Engineer: The target is a CBS domain-containing protein from Alcaligenaceae: MQIAEIMTRDVAFLSADEPIQRAAQLMADLDIGSVPVCDGRRLVGVVTDRDIAVRCTAAGAPASTRVREAMTPHVSWCYADEDAETVKAKMRDEQIRRLPILGTNNELVGVVSLGDLATRAGGTDDALAGISEPARASGELFR

The starting antibody Fv, numbered sequentially along each chain, is: VH: QVQLVQSGAEVKKPGASVKVSCKAFGYTFTRYIIHWVRQAPGQGLEWVGWINPKKGKTNYAQKFQGRVTMTRDTSISTAYMELSRLRSDDTAVYYCARMNLQSLILDIWGQGTMVTVSS VL: DIQMTQSPSSVSASVGDRVTIACRASESLSSRLNWYQQRPGKAPQLLIYADGILKSGVPSRFSGSGSGTDFTLTINSLQPEDFATYYCQQSFQKPYTFGGGTKLEIK

Structure prediction before any mutation:
Amino acid sequence: MQIAEIMTRDVAFLSADEPIQRAAQLMADLDIGSVPVCDGRRLVGVVTDRDIAVRCTAAGAPASTRVREAMTPHVSWCYADEDAETVKAKMRDEQIRRLPILGTNNELVGVVSLGDLATRAGGTDDALAGISEPARASGELFR
Amino acid sequence: QVQLVQSGAEVKKPGASVKVSCKAFGYTFTRYIIHWVRQAPGQGLEWVGWINPKKGKTNYAQKFQGRVTMTRDTSISTAYMELSRLRSDDTAVYYCARMNLQSLILDIWGQGTMVTVSS
Amino acid sequence: DIQMTQSPSSVSASVGDRVTIACRASESLSSRLNWYQQRPGKAPQLLIYADGILKSGVPSRFSGSGSGTDFTLTINSLQPEDFATYYCQQSFQKPYTFGGGTKLEIK
Repeated sequence: MQIAEIMTRDVAFLSADEPIQRAAQLMADLDIGSVPVCDGRRLVGVVTDRDIAVRCTAAGAPASTRVREAMTPHVSWCYADEDAETVKAKMRDEQIRRLPILGTNNELVGVVSLGDLATRAGGTDDALAGISEPARASGELFR
Repeated sequence: QVQLVQSGAEVKKPGASVKVSCKAFGYTFTRYIIHWVRQAPGQGLEWVGWINPKKGKTNYAQKFQGRVTMTRDTSISTAYMELSRLRSDDTAVYYCARMNLQSLILDIWGQGTMVTVSS
Repeated sequence: DIQMTQSPSSVSASVGDRVTIACRASESLSSRLNWYQQRPGKAPQLLIYADGILKSGVPSRFSGSGSGTDFTLTINSLQPEDFATYYCQQSFQKPYTFGGGTKLEIK
């Protein structure tokens, strides 16, 4: 089963050219600590509330600072045509609860959670046990 | 099929309150912010506010601060908007709409609930 | 708040005509301008998002253009079902405000 058959296609993300104020507003509104960053449709990084606090606010940078300047460009991800069992193993091993999924031309096309894999793929008790523990490392979803 | 179904029309007197419900079908209710938008007869669309069903966080347009309360019941996938101290200029169709997270657009709309405020 | 100004407030046109509707934002938007169609007695429906991307199932006679503060919805070769009210909306910054609407009427 390919991950594309399981993934959620509605993913909140930012343009790299949007202000960090926008990033903070999304984090507050959606109760999340990190947001994927795209240039056009291509995943180029992740921005976290820690990135904004440490890299921008601490340096006196204005709220208009572009997300590109605050973000972490290294992210963990998988392709949409990858096998669901391979993706489950990666997420369990890296303690990732939500993983960005890329399609053709490395465009962001979705997100998958271990909960999604348990519901759609079946036979995911080991992976689900790993993610059912609270707050293991929410920021690692986008490493 | 993905849809939002709202409660029926209401007629109220000035000074009363109204509570409109919006039940979600066909998607995970807690993943999407629900907006409330109203439209007075013959007029344009006016944003009232929104609720994030996950933890119940809300944002209201300043015009409605102190008179509107948005809530939800996640066990029945239902959002609510309550408007108090009604006036005749609150007469409108009240819509709920789901925000698509990718583009931050209102992609699914309820059918609307007519609220009439008259003496 | 970002104010959205639409013009004209109404326009009369015939089937087959080309119509343009303007929308201006009080601040620059970053790919967050959307267009909705509302037929009488119905809820609004999304037509166009991200300044010019058609929602799936929307006819190609609809197009959106513009950037920054100035945006245009164009309908080529009007059809009878296109006589409705059209709203722009920004989803760049809360509150996500709407334009005042443009009523498209049959001549």

Analyst: All structures and binding effects here are computed predictions, not experimental measurements.

Engineer: What does the first trial, heavy-chain Asn100 to Leu, do?

Analyst: It is predicted to bind more tightly and becomes the incumbent. This CDR-H3 side chain trades a hydrogen bond to target Asp10 for packing against it. Heavy-chain Tyr32 also loses its hydrogen bond to Asp10, but the backbones of heavy-chain Leu101 and Gln102 gain their own. Leucine may seat the loop so that its backbone can hold the aspartate.

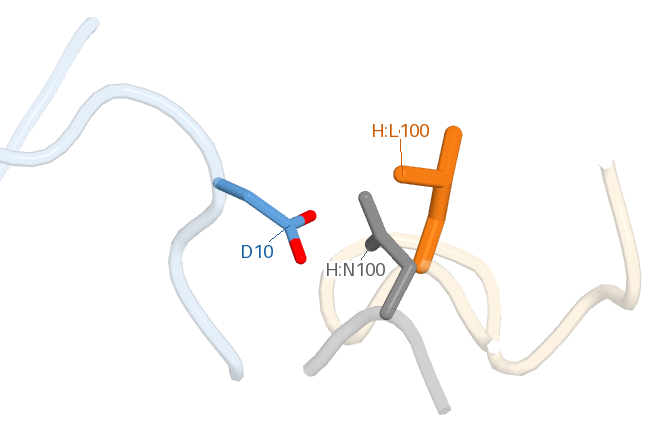
Heavy-chain Asn100 to Leu beside target Asp10, with the old side chain gray, the new one orange and the target blue. Each close-up shows one of several predicted models, with close polar atoms joined by dashes; only those that persist from model to model count as bonds in the text.

Engineer: And light-chain Ser30 to Phe, in CDR-L1?

Analyst: That ranks better and is kept. Serine only grazes target Glu18, whereas the ring lies against Asp17, Glu18 and Pro19, and the pose shifts. A broad side chain probably covers loop surface that serine cannot reach.

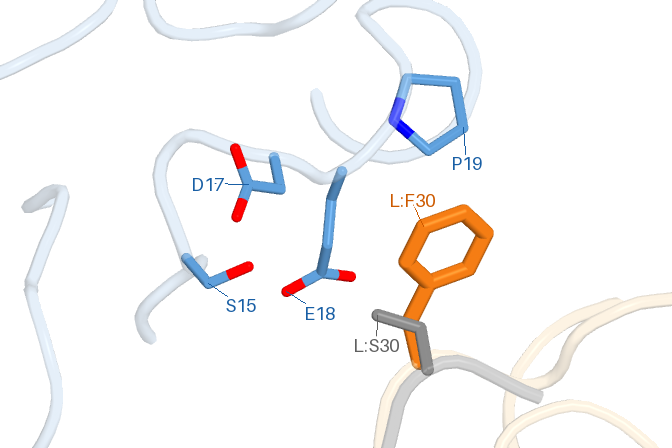
Light-chain Ser30 to Phe, with target Ser15, Asp17, Glu18 and Pro19.

Engineer: What about heavy-chain Asn52 to Arg with light-chain Arg32 to His?

Analyst: Tighter binding is predicted, so both carry forward. In CDR-H2, Asn52 hydrogen-bonds to the backbone of target Asp29; arginine instead bonds to the Leu30 backbone, rests against that residue and forms a salt bridge with Asp31. Light-chain His32 gives up a hydrogen bond to the target Phe13 backbone and a salt bridge with Glu18, but packs and hydrogen-bonds with Glu18 and Arg22. Removing a positive charge beside Arg22 may relieve repulsion, though neither mutation is tested alone.

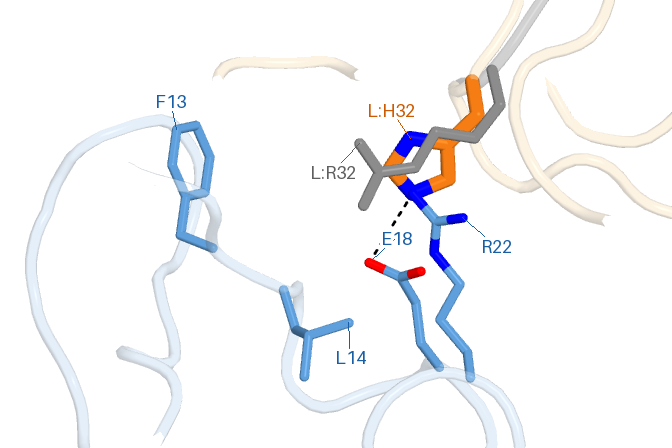
Light-chain Arg32 to His, with target Phe13, Leu14, Glu18 and Arg22.

Engineer: How does heavy-chain Ser103 to Gly fare?

Analyst: It ranks about the same, and the incumbent stays. Serine has no stable contact, and glycine merely brushes target Phe13. New packing appears elsewhere, on target Val11, Phe13 and Arg41, without an evident benefit.

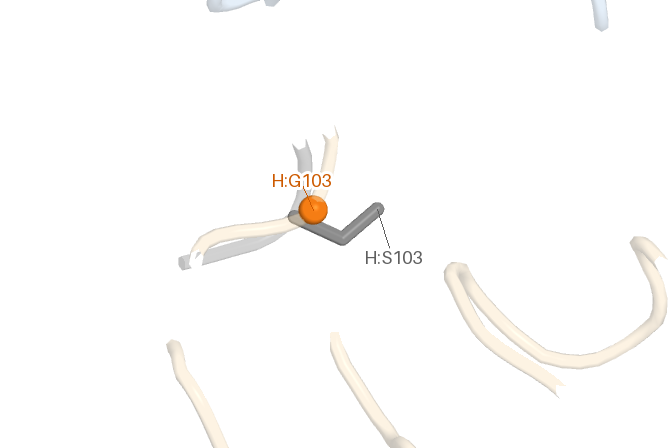
Heavy-chain Ser103 to Gly, with no target residue near enough to draw.

Engineer: And heavy-chain Thr28 to Asn, in CDR-H1?

Analyst: Predicted binding is essentially unchanged, so it is not adopted. Threonine hydrogen-bonds to target Asp126 through both backbone and side chain, while asparagine makes no lasting contact. Those bonds seem dispensable.

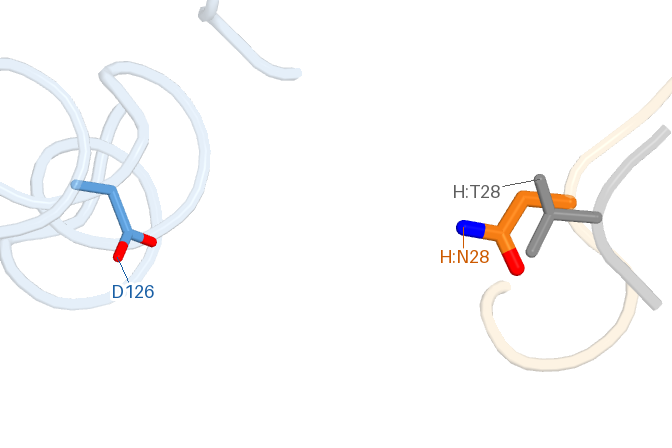
Heavy-chain Thr28 to Asn beside target Asp126.

Engineer: Suppose heavy-chain Thr28 to Asn comes with heavy-chain Tyr32 to Lys and Ile33 to Phe?

Analyst: The combination ranks better and becomes the incumbent. Asn28 again lets go of target Asp126. Tyr32 lies against target Asp10, Asp126 and Leu128 and hydrogen-bonds to Asp126; lysine forms salt bridges with Asp10 and Asp125 and bonds to the Asp126 backbone. Phe33 packs against target Leu30, which isoleucine only skims. A positive charge among aspartates and a larger ring against leucine could both help, but their shares cannot be separated.

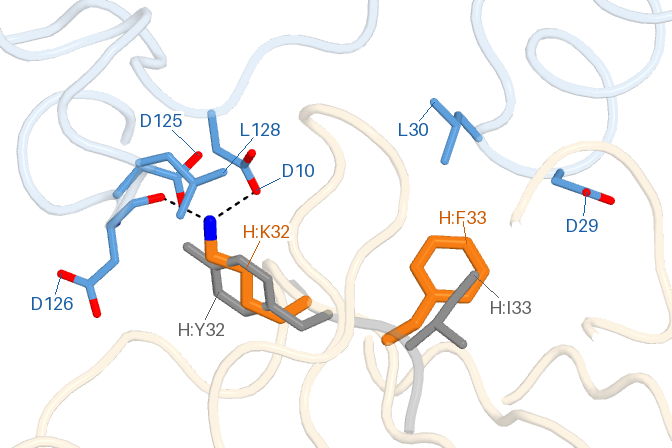
Heavy-chain Tyr32 to Lys and Ile33 to Phe, with target Asp10, Asp29, Leu30, Asp125, Asp126 and Leu128.

Engineer: What does light-chain Gly52 to Ser do?

Analyst: The ranking hardly moves, and glycine stays. Neither residue at this CDR-L2 position engages the target consistently.

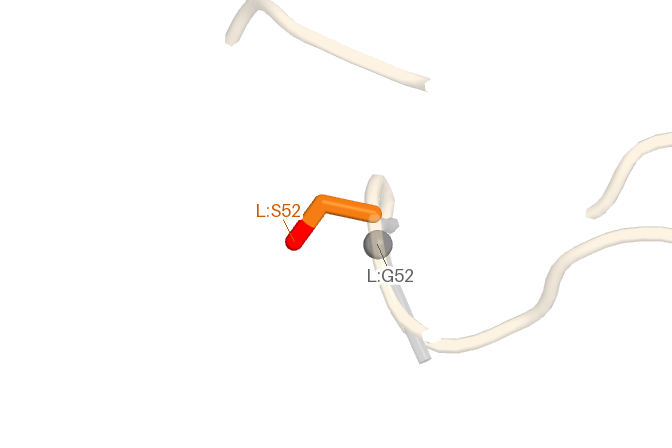
Light-chain Gly52 to Ser, with no target residue within drawing range.

Engineer: And heavy-chain Ile105 to Arg?

Analyst: It ranks level with the incumbent and is set aside. Isoleucine's contact with target Leu128 disappears and arginine finds no steady partner, while heavy-chain Gln102 gains packing on target Phe13. The changes may offset each other, or both may matter little.

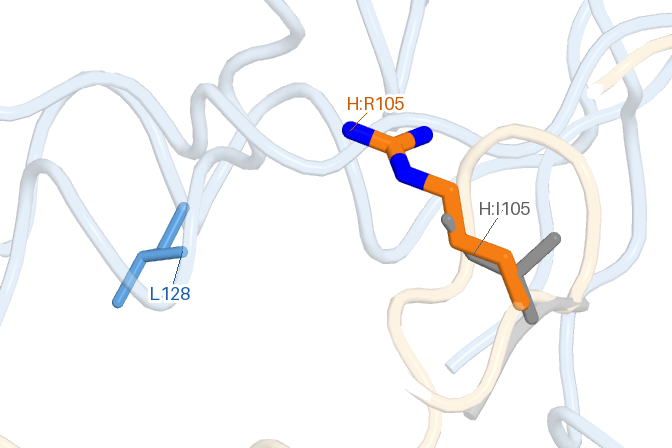
Heavy-chain Ile105 to Arg beside target Leu128.

Engineer: What about heavy-chain Lys32 to Asn and Gln102 to Tyr, plus light-chain Phe30 to Lys?

Analyst: That design is predicted to bind far more weakly and is dropped. It has no reliable pose, so its contacts are unknown. The mutations remove the lysine paired with target Asp10 and Asp125, the glutamine lying against Leu128 and Ile131, and the ring covering Asp17 through Pro19. Any of these losses could contribute.

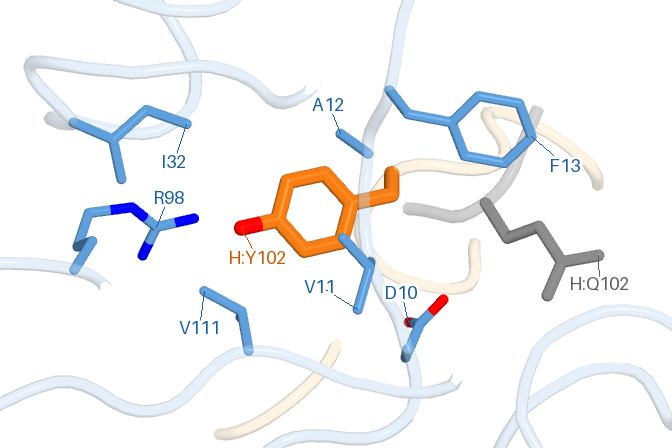
Heavy-chain Gln102 to Tyr laid onto the earlier design's pose, with target residues including Asp10, Val11, Ala12 and Phe13.

Engineer: How do heavy-chain Leu100 to His and Leu104 to Asp fare together?

Analyst: They rank worse, so both leucines stay. In the incumbent, Leu100 touches target Asp10, Ala127 and Leu128; histidine keeps only Asp10. Asp104 exchanges packing on target Leu26 for a salt bridge with Arg22. The new charge pair apparently cannot repay the lost hydrophobic contact, though either mutation could be responsible.

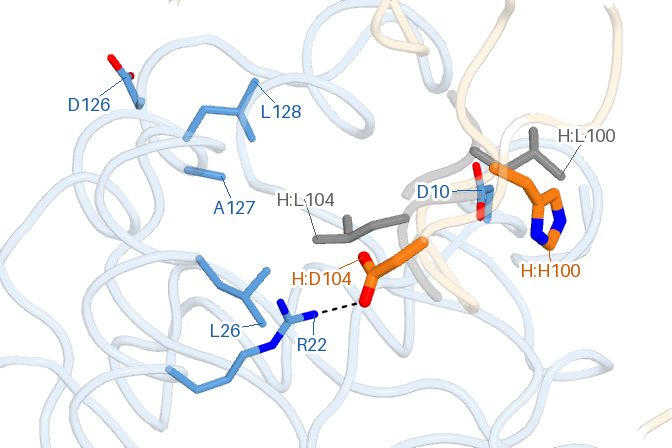
Heavy-chain Leu100 to His and Leu104 to Asp, with target Asp10, Arg22, Leu26, Asp126, Ala127 and Leu128.

Engineer: And light-chain Tyr49 to Ser with light-chain Lys94 to Ile?

Analyst: Weaker binding is predicted, and the incumbent holds. Serine loses the framework tyrosine's contact with target Leu128. In CDR-L3, isoleucine scarcely reaches target Asp29, where lysine forms a salt bridge. The pose also shifts, and the cost cannot be assigned to one mutation.

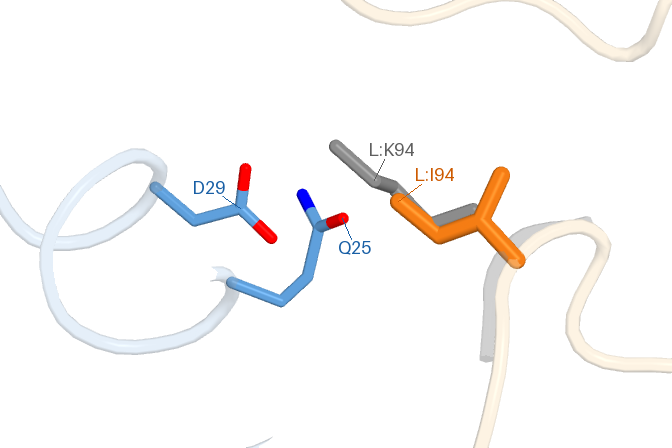
Light-chain Lys94 to Ile, with target Gln25 and Asp29.

Engineer: What happens with heavy-chain Arg31 to Lys and Ile105 to Arg?

Analyst: The pair ranks about the same and is not kept. Arg31 only brushes target Thr8 and Asp125, while lysine forms a salt bridge with Asp126 in a shifted pose. Arg105 again loses target Leu128 as heavy-chain Gln102 gains Phe13. Since Arg105 alone is neutral, the added bridge seems to offer little.

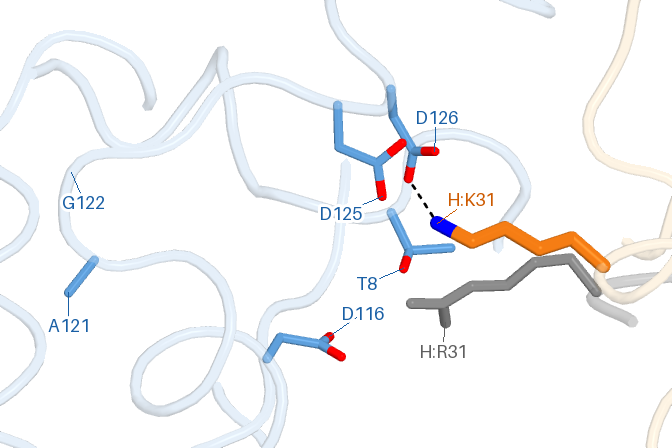
Heavy-chain Arg31 to Lys, with target residues including Thr8, Asp116, Asp125 and Asp126.

Engineer: How about heavy-chain Leu101 to Val with light-chain Ser91 to Leu?

Analyst: This trial ranks worse, and neither carries forward. Valine retains the backbone hydrogen bond to target Asp10 and the packing on Asp10 and Leu30, adding Ala12. Leu91 preserves the backbone bond to target Arg22. Light-chain Phe30 loses target Asp17, but CDR-H3 gains packing on Phe13 and Arg22, so the contacts do not clearly explain the result.

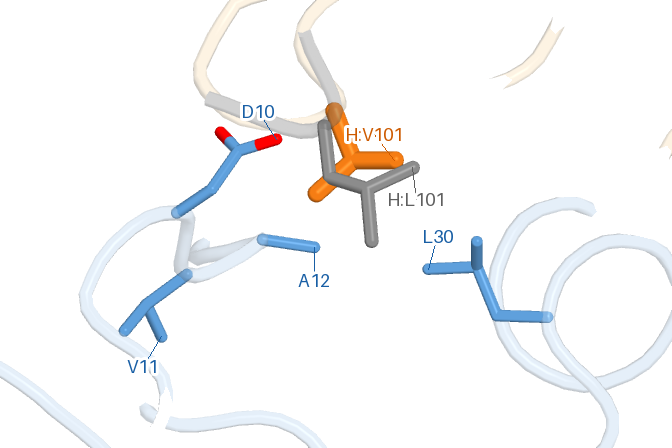
Heavy-chain Leu101 to Val, with target Asp10, Val11, Ala12 and Leu30.

Engineer: And heavy-chain Leu100 to Asn with light-chain Phe92 to Leu?

Analyst: It is predicted to bind more weakly, leaving the incumbent in place. Asparagine loses target Ala127 and Leu128 and hardly meets Asp10. Leu92 still lies against target Arg22 but loses its backbone bond there and the contact with Pro19. The pose shifts, light-chain Ser91 loses its bond to Arg22, and light-chain His32 its packing on Glu18. The first trial suggests that restoring asparagine contributes; the effect of Leu92 alone is unknown.

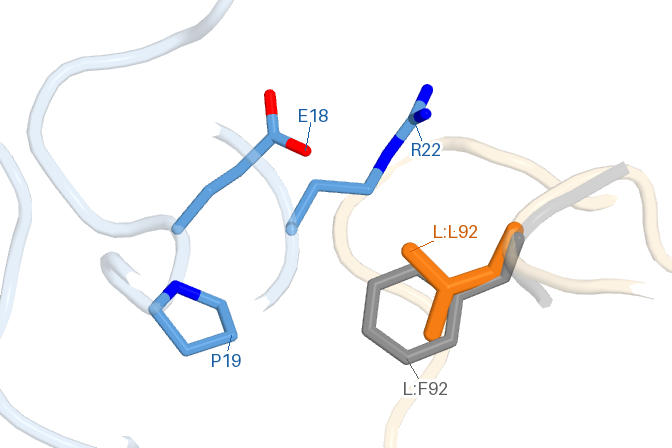
Light-chain Phe92 to Leu, with target Glu18, Pro19 and Arg22.

Engineer: Which design is best overall?

Analyst: The incumbent from the sixth trial, which ranks far better than the start. It carries heavy-chain Asn28, Lys32, Phe33, Arg52 and Leu100, with light-chain Phe30 and His32: VH: QVQLVQSGAEVKKPGASVKVSCKAFGYNFTRKFIHWVRQAPGQGLEWVGWIRPKKGKTNYAQKFQGRVTMTRDTSISTAYMELSRLRSDDTAVYYCARMLLQSLILDIWGQGTMVTVSS VL: DIQMTQSPSSVSASVGDRVTIACRASESLFSHLNWYQQRPGKAPQLLIYADGILKSGVPSRFSGSGSGTDFTLTINSLQPEDFATYYCQQSFQKPYTFGGGTKLEIK

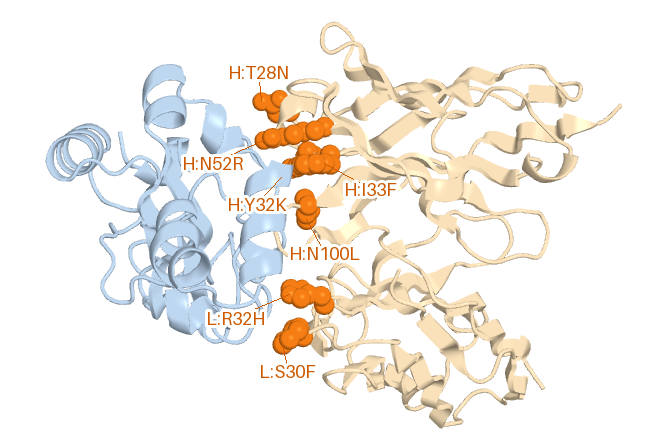
The final complex, with the target pale blue, the binder pale orange and side chains that differ from the start as orange spheres.

Engineer: What does this target want from a binder?

Analyst: The predictions favor hydrophobic packing combined with positive charges facing the target's aspartates. The clearest evidence supports leucine at heavy-chain 100, against target Asp10, Ala127 and Leu128, and an aromatic ring at light-chain 30, over Asp17 through Pro19.

Support for the rest comes from grouped mutations and modelled contacts. Heavy-chain Phe33, Arg52, Leu101 and Leu104 cover target Leu30 and Leu26, while the CDR-H3 backbone holds Asp10. Heavy-chain Lys32, Lys55 and Arg98 and light-chain Lys94 pair with aspartates. Target Arg22 is met by light-chain His32, the Ser91 backbone and Phe92.

The predictions caution against making the CDR-H3 leucines polar, stripping out the interface's lysines and aromatic rings, or placing a positive charge beside target Arg22. An extra contact, even a salt bridge, does not by itself mean tighter predicted binding.